The starting design is a helical minibinder of 66 residues that lays its first two helices against ribosome-binding factor A from the Patescibacteria group. All structures and binding effects described here are inferred by computation, and none has been observed experimentally.

Target sequence: MCSQRIEQINELIKREMSKIFLKEIDPPDGSLITITHIETSADLLQAKIWISVFPINQAKIVFKELSKRVGYLQRLLNKSLFLKFIPKIKFLLDETEEEVSQVEKALDEAKN

Starting binder sequence: SIELLLELVGEVYNADISKKRKIRLFRIAFRHLKKRYSKKKIIKEFLKKYHKDGDFREIFFELLNQ

Predicted structure:
């Protein structure tokens, strides 16, 4: 399987799922959900959808609600993509942008 | 990252959602951008990504200055 095809599938899923999030997901006031990247397996059967939530203290609540709706969101994705096979999606929480940066700053200040 | 927040702003701009919902999402997104990054940094990174879209550029700078 060509890695260029996997990246094309990743971009398609990211684009369409982002539209679905904006239309269908109503996170708590003041919070935002973004997709940081997609990891589609080489056999095209599974796709990991990494999400970030702003602010990070809302992340667990939002992630739990997204995970409850994964079947519904899968069906919407299936309708929006013109692929013969659509990977089975799974949401994963990407805390790298918010927590790692904040933790690294706090650790650097404590050590210095 | 600034790139993720700017990407989100672009996605909201192009979304098929109500004007009221766009305004709410823009306000939240720009609050997070301004809290985390200087105006100079925000403009620099926006232009790298969206300099060719004149209509979006005008709206972005209007929102940034609110």

On binder helix 1, Leu4 rests on target Thr36 and Glu97, Leu5 on target Phe54, and Leu8 on target Leu32 and Thr34. Binder Ile17, in the following loop, meets target Leu22 and Lys23. On binder helix 2, Ile28 covers target Gly30 and Leu32, with His32 one turn along. Around this core, binder Glu7, Arg21, Arg24 and Arg36 form salt bridges with target Lys14, Asp26, Asp29 and Glu98, respectively.

Each mutant is built on, and compared with, the best design so far, called the template. Residues belong to the binder unless marked as the target's.

The first mutant is H32F+K41R. His32 lies against target Leu32, Phe54 and Pro55 and hydrogen-bonds to the backbone of target Gly30; Lys41, on helix 3, has no lasting contact. With H32F+K41R, the predicted affinity for the target rises, and this becomes the template. Phe32 gives up the hydrogen bond but keeps the packing, while Arg36 leaves target Glu98 and settles on target Phe54. Phenylalanine probably suits this greasy patch because it is cheaper to bury than histidine, although K41R may contribute.

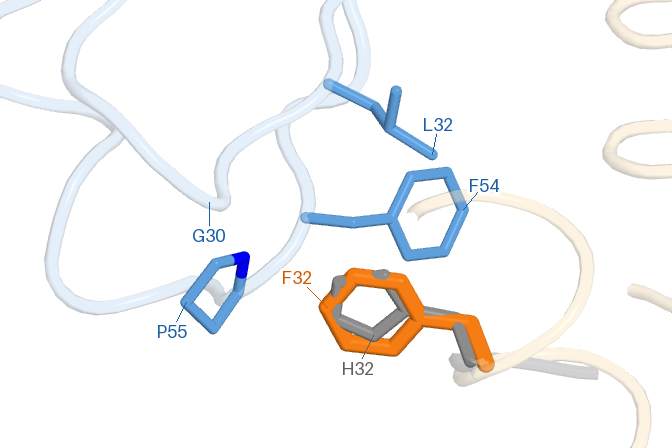
H32F beside target Gly30, Leu32, Phe54 and Pro55, with the old side chain gray, the new one orange and target residues blue. Each close-up shows one of several predicted models, with close polar atoms joined by dashes; the text goes by what most predictions agree on, which may be fewer bonds.

In L8V+R36H, the outgoing leucine touches target Leu32, and the arginine lies on target Phe54 while pairing with target Glu97. The computed verdict is detrimental, so the template stays. Val8 touches target Thr34 instead, His36 makes no stable contact, and Phe32 slips off target Leu32. Both replacements are shorter, and lost reach may be the cost.

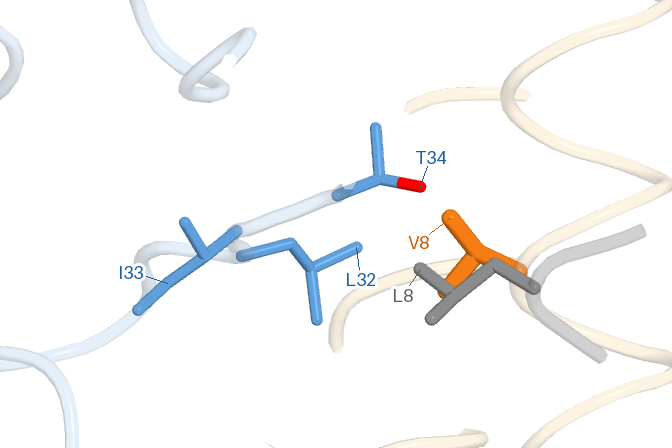
L8V with target Leu32, Ile33 and Thr34.

E11P+D16S+L25A replaces Glu11, which grazes target Ser18 and Leu22; Asp16, salt-bridged to target Lys23; and Leu25, which skims target Leu22 and Leu32. The variant shows much poorer predicted binding and is dropped. It cannot be placed reliably on the target, so its contacts are unknown. A proline within a helix, a lost charge pair and a trimmed hydrophobic side chain are all plausible causes.

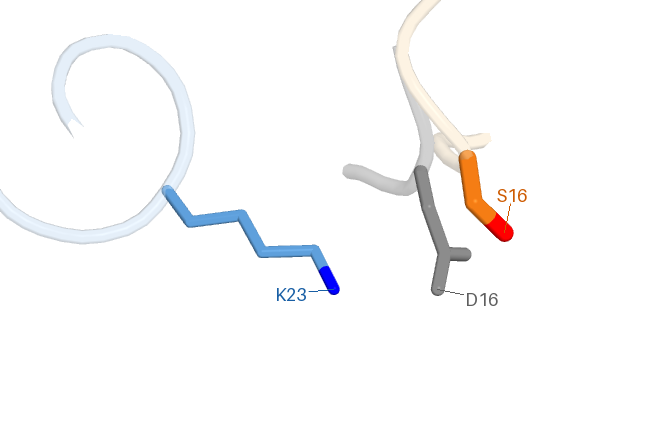
D16S near target Lys23, with the mutant laid onto the template's pose.

E7K+A29R alters Glu7, the partner of target Lys14, and Ala29, just within reach of target Leu32. When introduced into this binder, the pair is predicted to impair binding severely. No dependable pose emerges. Lys7 would face a like charge, and Arg29 would bring bulk and charge to a nonpolar spot, so either could be responsible.

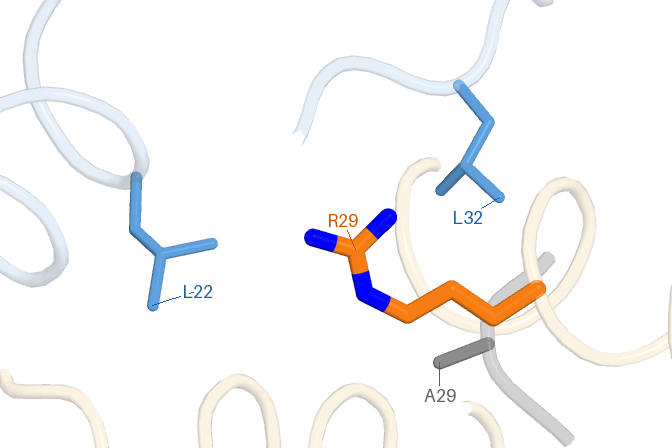
A29R with target Leu22 and Leu32.

E11F+F32H changes Glu11, at the fringe of target Ser18 and Leu22, and Phe32, on target Leu32, Phe54 and Pro55. If these substitutions are made, binding is expected to be poorer. Phe11 packs against target Ser18, Lys19 and Leu22, and His32 keeps the same neighbours, but Asp16 loses target Lys23 and Glu3 approaches the like-charged target Glu104. The result fits a preference for phenylalanine at 32, though Phe11 may share the blame.

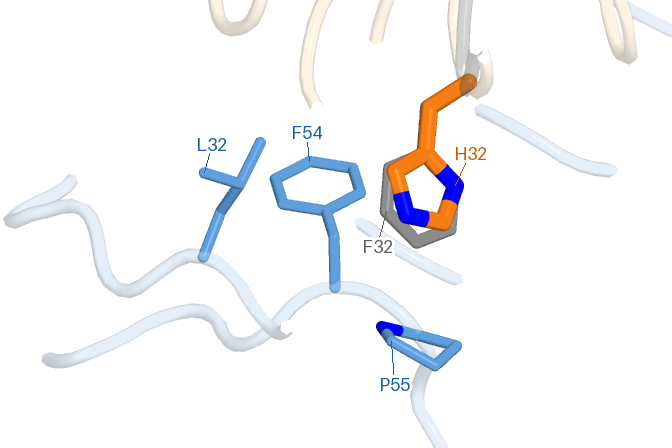
F32H with target Leu32, Phe54 and Pro55, the old binder laid onto the new pose.

In V12I+H51G, Val12 only brushes target Leu22, and His51 sits in a loop with no regular target partner. Predicted binding goes up, and both substitutions enter the template. Ile12 still touches lightly, and Ile17 lets go of target Leu22. Farther off, Arg36 pairs with target Glu98 and hydrogen-bonds to target Ser101, while Tyr37 bonds to target Glu104. The binder may be seated a little differently, but neither substitution can be credited alone.

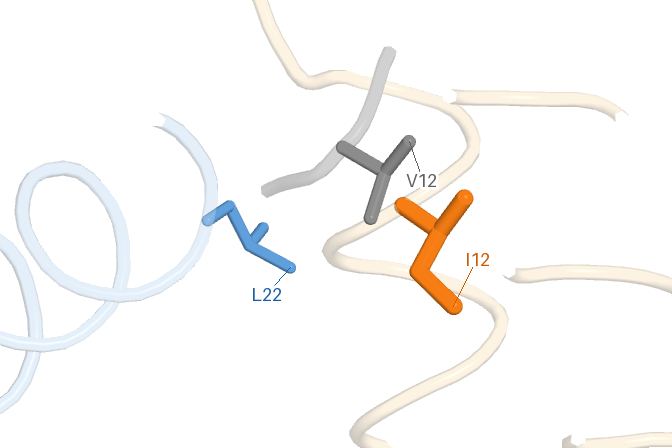
V12I beside target Leu22.

E11S+R36W removes the glancing contacts of Glu11 with target Ser18, Leu22 and Thr34, and the arginine that engages target Phe54, Glu98 and Ser101. With this pair, modelled affinity stays about where it was, and the template is kept. Ser11 grazes target Leu22, and Trp36 spreads over target Glu98, Ser101, Gln102 and Lys105. The broad ring, along with new hydrogen bonds from Ser1, Arg31 and Tyr37, may offset the lost salt bridge.

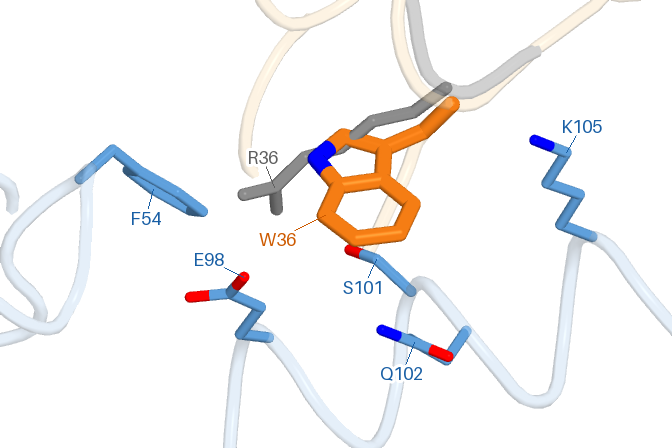
R36W with target Phe54, Glu98, Ser101, Gln102 and Lys105.

R36Y+Y37R swaps that same arginine with Tyr37, which leans on and hydrogen-bonds to target Glu104. The verdict from prediction is strongly detrimental. Neither new residue holds the target, and Leu4 loses target Thr34. Composition and net charge are unchanged, which suggests that the exact placement of each group matters along this acidic target helix.

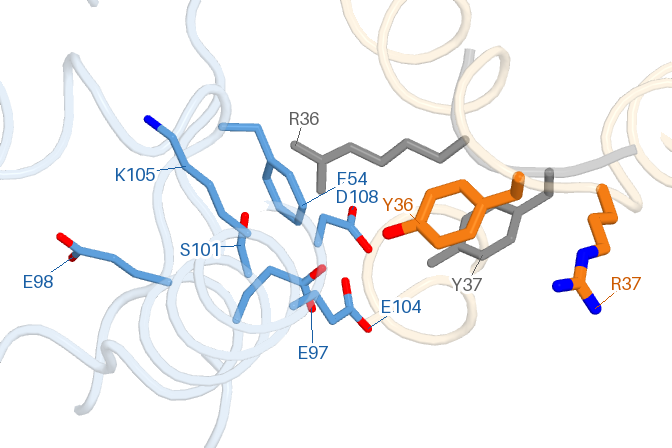
R36Y+Y37R with target Phe54, Glu98, Ser101, Glu104 and their neighbours.

L4K+E11D+I12S acts on helix 1, where Leu4 nestles among target Thr34, Thr36, Phe54 and Glu97, and Glu11 and Ile12 both skirt target Leu22. The variant shows far poorer computed binding, with no trustworthy placement. Burying a lysine charge is probably costly, and aspartate and serine may also weaken the helix.

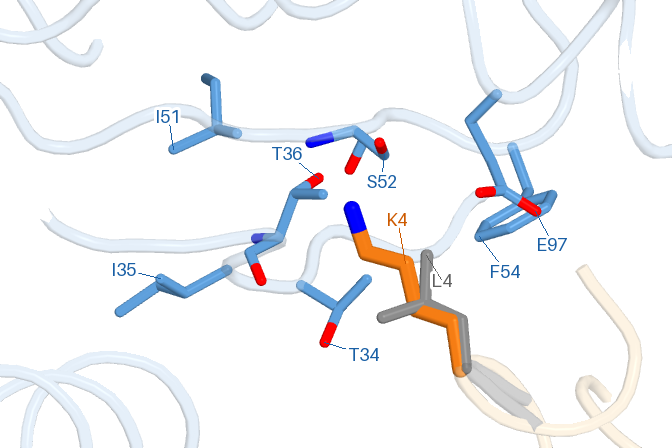
L4K near target Thr34, Thr36, Phe54 and Glu97, with the mutant laid onto the template's pose.

In S1M+A29V, the original serine makes a backbone hydrogen bond with target Glu97, and the alanine sits at the edge of target Leu32. Introduced together, the substitutions impair predicted binding. Met1 trades the bond for packing on target Phe54 and Glu97, Val29 meets target Leu32, and Ala15 reaches target Leu22. However, Arg36 no longer rests on target Phe54, nor Tyr37 on target Glu104. The added bulk may displace more useful contacts.

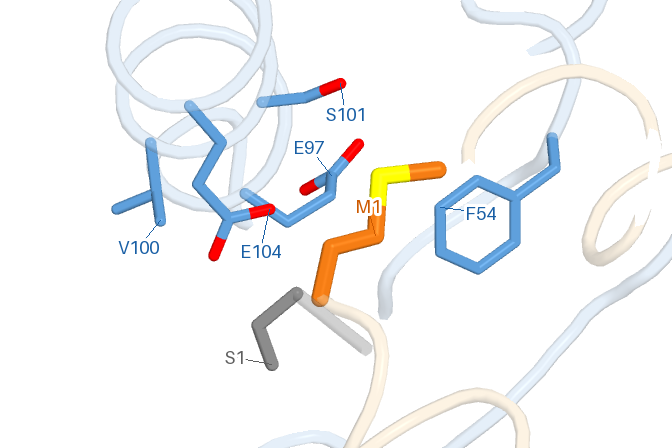
S1M with target Phe54, Glu97, Val100, Ser101 and Glu104.

S1Y+R24D+F32L changes Ser1, bonded to target Glu97; Arg24, now paired with target Asp26; and Phe32, on its nonpolar patch. If all three are made, binding is predicted to be much poorer. The pose is too uncertain to read. Asp24 could repel target Asp26, leucine may cover the patch less well than a flat ring, and Tyr1 adds bulk at the terminus.

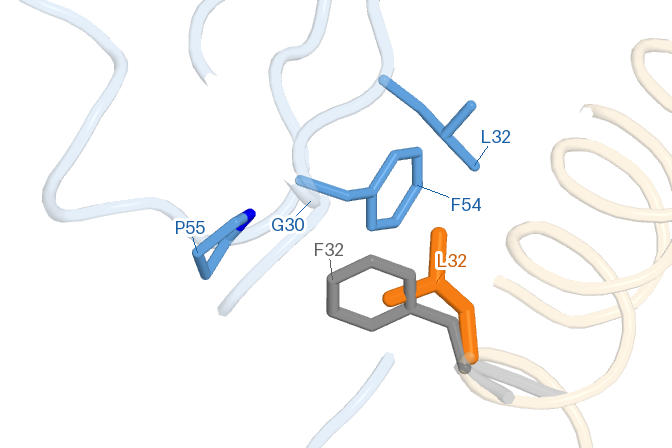
F32L near target Gly30, Leu32, Phe54 and Pro55, with the mutant laid onto the template's pose.

D16V+I28V replaces the aspartate paired with target Lys23 and the isoleucine covering target Gly30 and Leu32. Computed binding goes down sharply, and no convincing complex is found. Valine cannot form a salt bridge at 16 and offers less surface at 28. Both mutants lacking Asp16 have fared badly, which hints at its value without isolating it.

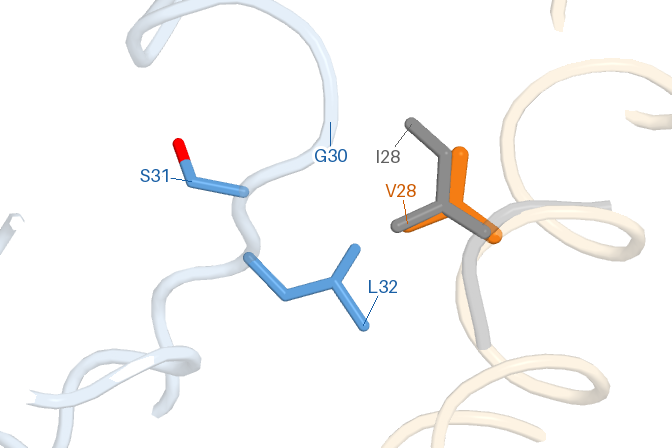
I28V near target Gly30, Ser31 and Leu32, with the mutant laid onto the template's pose.

E3Y+G54P involves Glu3 on helix 1 and Gly54 on helix 4, neither in sustained contact with the target. With these substitutions, predicted affinity rises, and the mutant becomes the template. Tyr3 and Pro54 also lack steady partners, so the contacts do not explain the gain. Removing a negative charge near target Glu104 is one possibility.

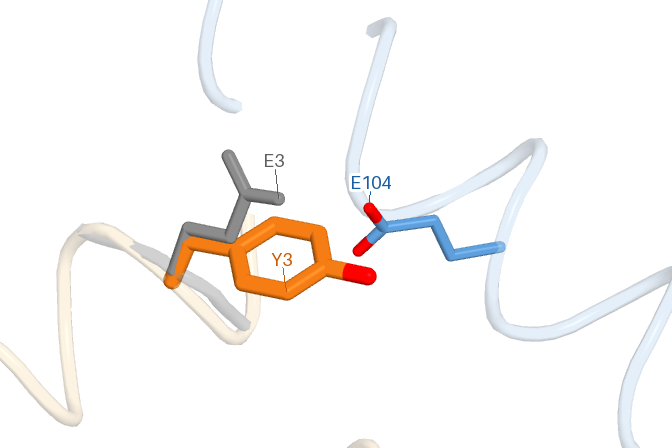
E3Y with target Glu104.

In L25Y+K39E, Leu25 lightly touches target Leu22 and Leu32, while Lys39 on helix 3 has no persistent contact. The computed verdict is inconsequential, and neither is carried forward. Tyr25 packs against target Leu22, Pro27 and Leu32 and hydrogen-bonds to target Asp26. Meanwhile Phe32 loses target Leu32, and Arg21 moves a backbone bond from target Ile25 to target Lys23. Gains and losses seem to cancel.

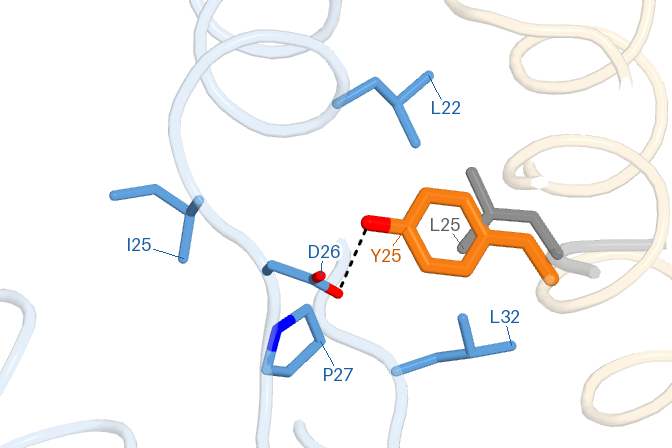
L25Y with target Leu22, Ile25, Asp26, Pro27 and Leu32.

L25Y+I28Y changes the same leucine together with Ile28, which lies over target Gly30 and Leu32. The variant shows essentially unchanged predicted binding, so the template stands. Tyr25 again bonds to target Asp26, and Tyr28 extends the packing to target Asp29 and bonds to the backbone of target Gly30. This edge appears to have room for rings, but their hydrogen bonds may merely replace bonds to water.

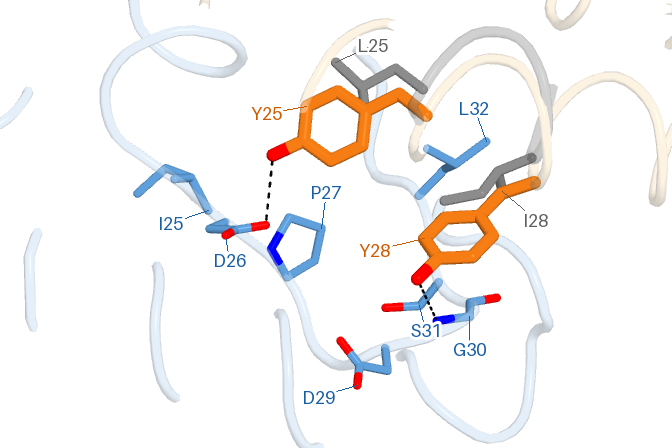
L25Y+I28Y with target Asp26, Asp29, Gly30, Leu32 and their neighbours.

In N14D+R21K+K35E, only Arg21 starts with steady contacts, hydrogen-bonding to the backbone of target Leu22 and Ile25. When introduced into this binder, the set improves modelled binding and joins the template. Lys21 keeps the bond to target Leu22 and pairs with target Asp26. Glu35 just reaches target Lys105, Asp14 stays free, and Arg36 loses its bond to target Ser101. Better charge matching is a reasonable inference, though the share of each substitution is unknown.

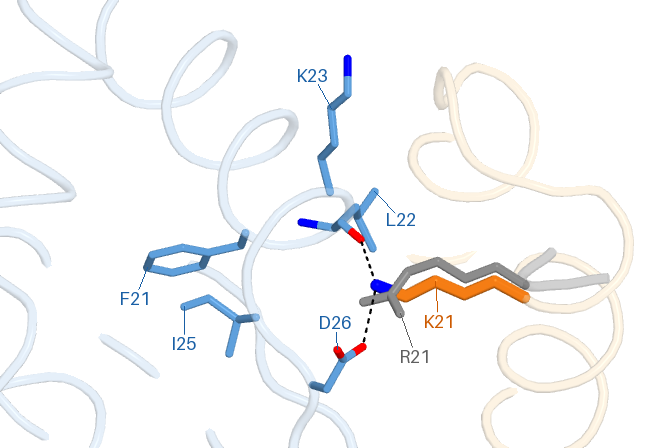
R21K with target Phe21, Leu22, Lys23, Ile25 and Asp26.

L25Y+I28Y is now made on this template, where Leu25 still skims target Leu22 and Leu32, and Ile28 covers target Gly30 and Leu32. If the pair is added, binding is expected to be comparable, and it is not retained. Tyr25 and Tyr28 bond to the backbone of target Ile25 and Gly30, respectively. Lys21 gains a backbone bond to target Lys23 but loses its salt bridge, apparently another even trade.

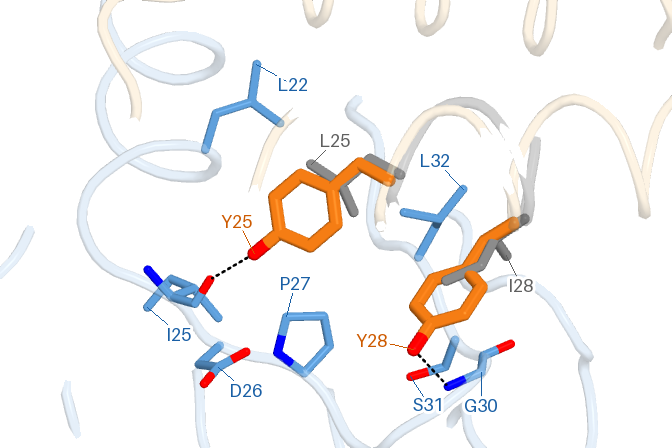
L25Y+I28Y with target Leu22, Ile25, Asp26, Gly30 and Leu32.

E11V+I28Y combines the change at Ile28, over target Gly30 and Leu32, with one at Glu11, loosely bordering target Lys14, Ser18, Leu22 and Thr34. Predicted binding goes down. Val11 packs against target Ser18 and Leu22, Tyr28 bonds to target Gly30 as before, and Ile12 replaces Ala15 on target Leu22. Since Tyr28 is tolerated alongside Tyr25, suspicion falls on Val11, perhaps because its branched side chain suits a helix poorly.

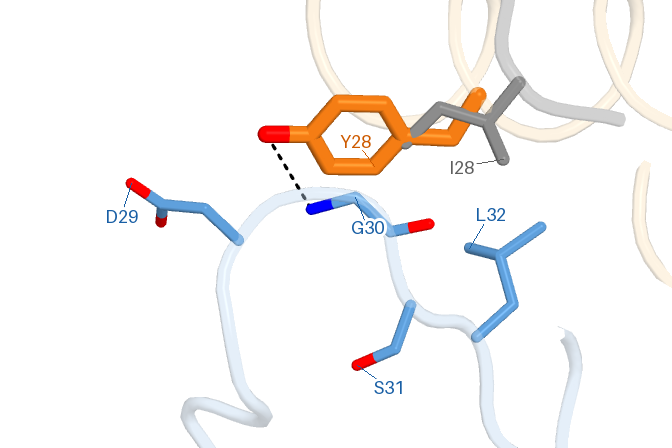
I28Y with target Asp29, Gly30, Ser31 and Leu32.

E11V+I28Y+K48E replaces those same two interface residues and also Lys48, which has no stable target contact on helix 3. With all three, computed affinity falls relative to the template. Val11 and Tyr28 repeat their contacts, Ala15 again leaves target Leu22, and Glu48 finds no partner. The charge reversal seems unable to rescue the pair.

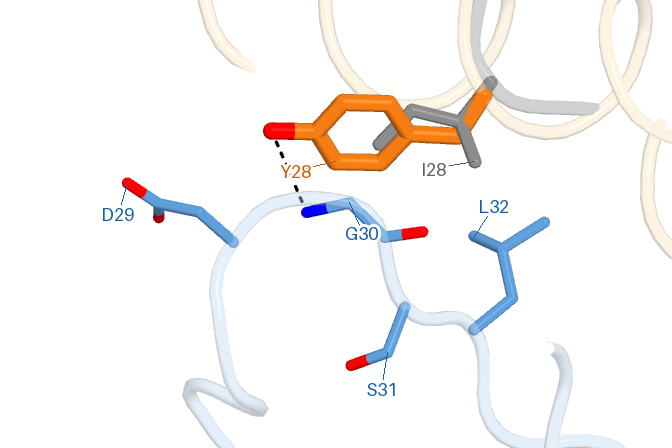
I28Y alongside target Asp29, Gly30, Ser31 and Leu32.

The best design overall carries E3Y+V12I+N14D+R21K+H32F+K35E+K41R+H51G+G54P. It is predicted to bind far better than the start, and its interface is modelled with confidence.

Final binder sequence: SIYLLLELVGEIYDADISKKKKIRLFRIAFRFLKERYSKKRIIKEFLKKYGKDPDFREIFFELLNQ

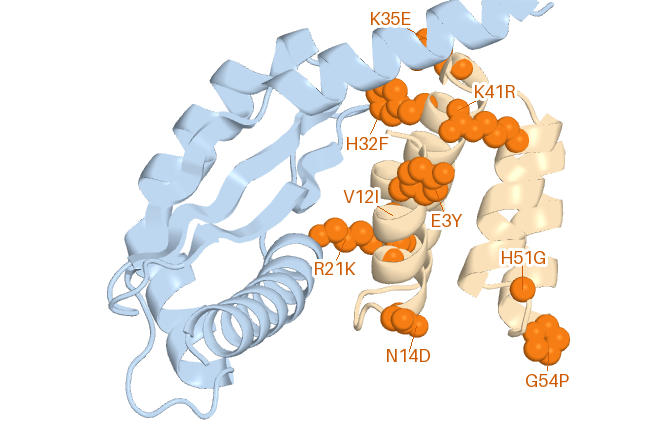
The whole final complex, with the target pale blue, the binder pale orange and side chains that differ from the start as orange spheres.

The predictions favor a binder with a nonpolar core over target Leu32, Thr34, Phe54 and Pro55, supplied by leucines at 4, 5 and 8, isoleucine at 28 and phenylalanine at 32. Ala15 and Ile17 extend the packing to target Leu22 and Lys23. Around the core they favor matched charges: Glu7 for target Lys14, Asp16 for target Lys23, Lys21 for target Asp26 and Arg36 for target Glu98. A small Ser1 and the hydroxyl-bearing Tyr37 add hydrogen bonds to the target's acidic helix. Tyrosines at 25 and 28 and tryptophan at 36 appear tolerated without a gain.

The predictions argue against putting charge into the core, reversing paired charges, shortening core side chains, swapping residues 36 and 37, or placing proline or a hydrophobic residue at 11. Because every substitution comes with others, these preferences remain inferences. Extra contacts alone are a poor guide, and the favored designs keep both the nonpolar core and its charged rim in place.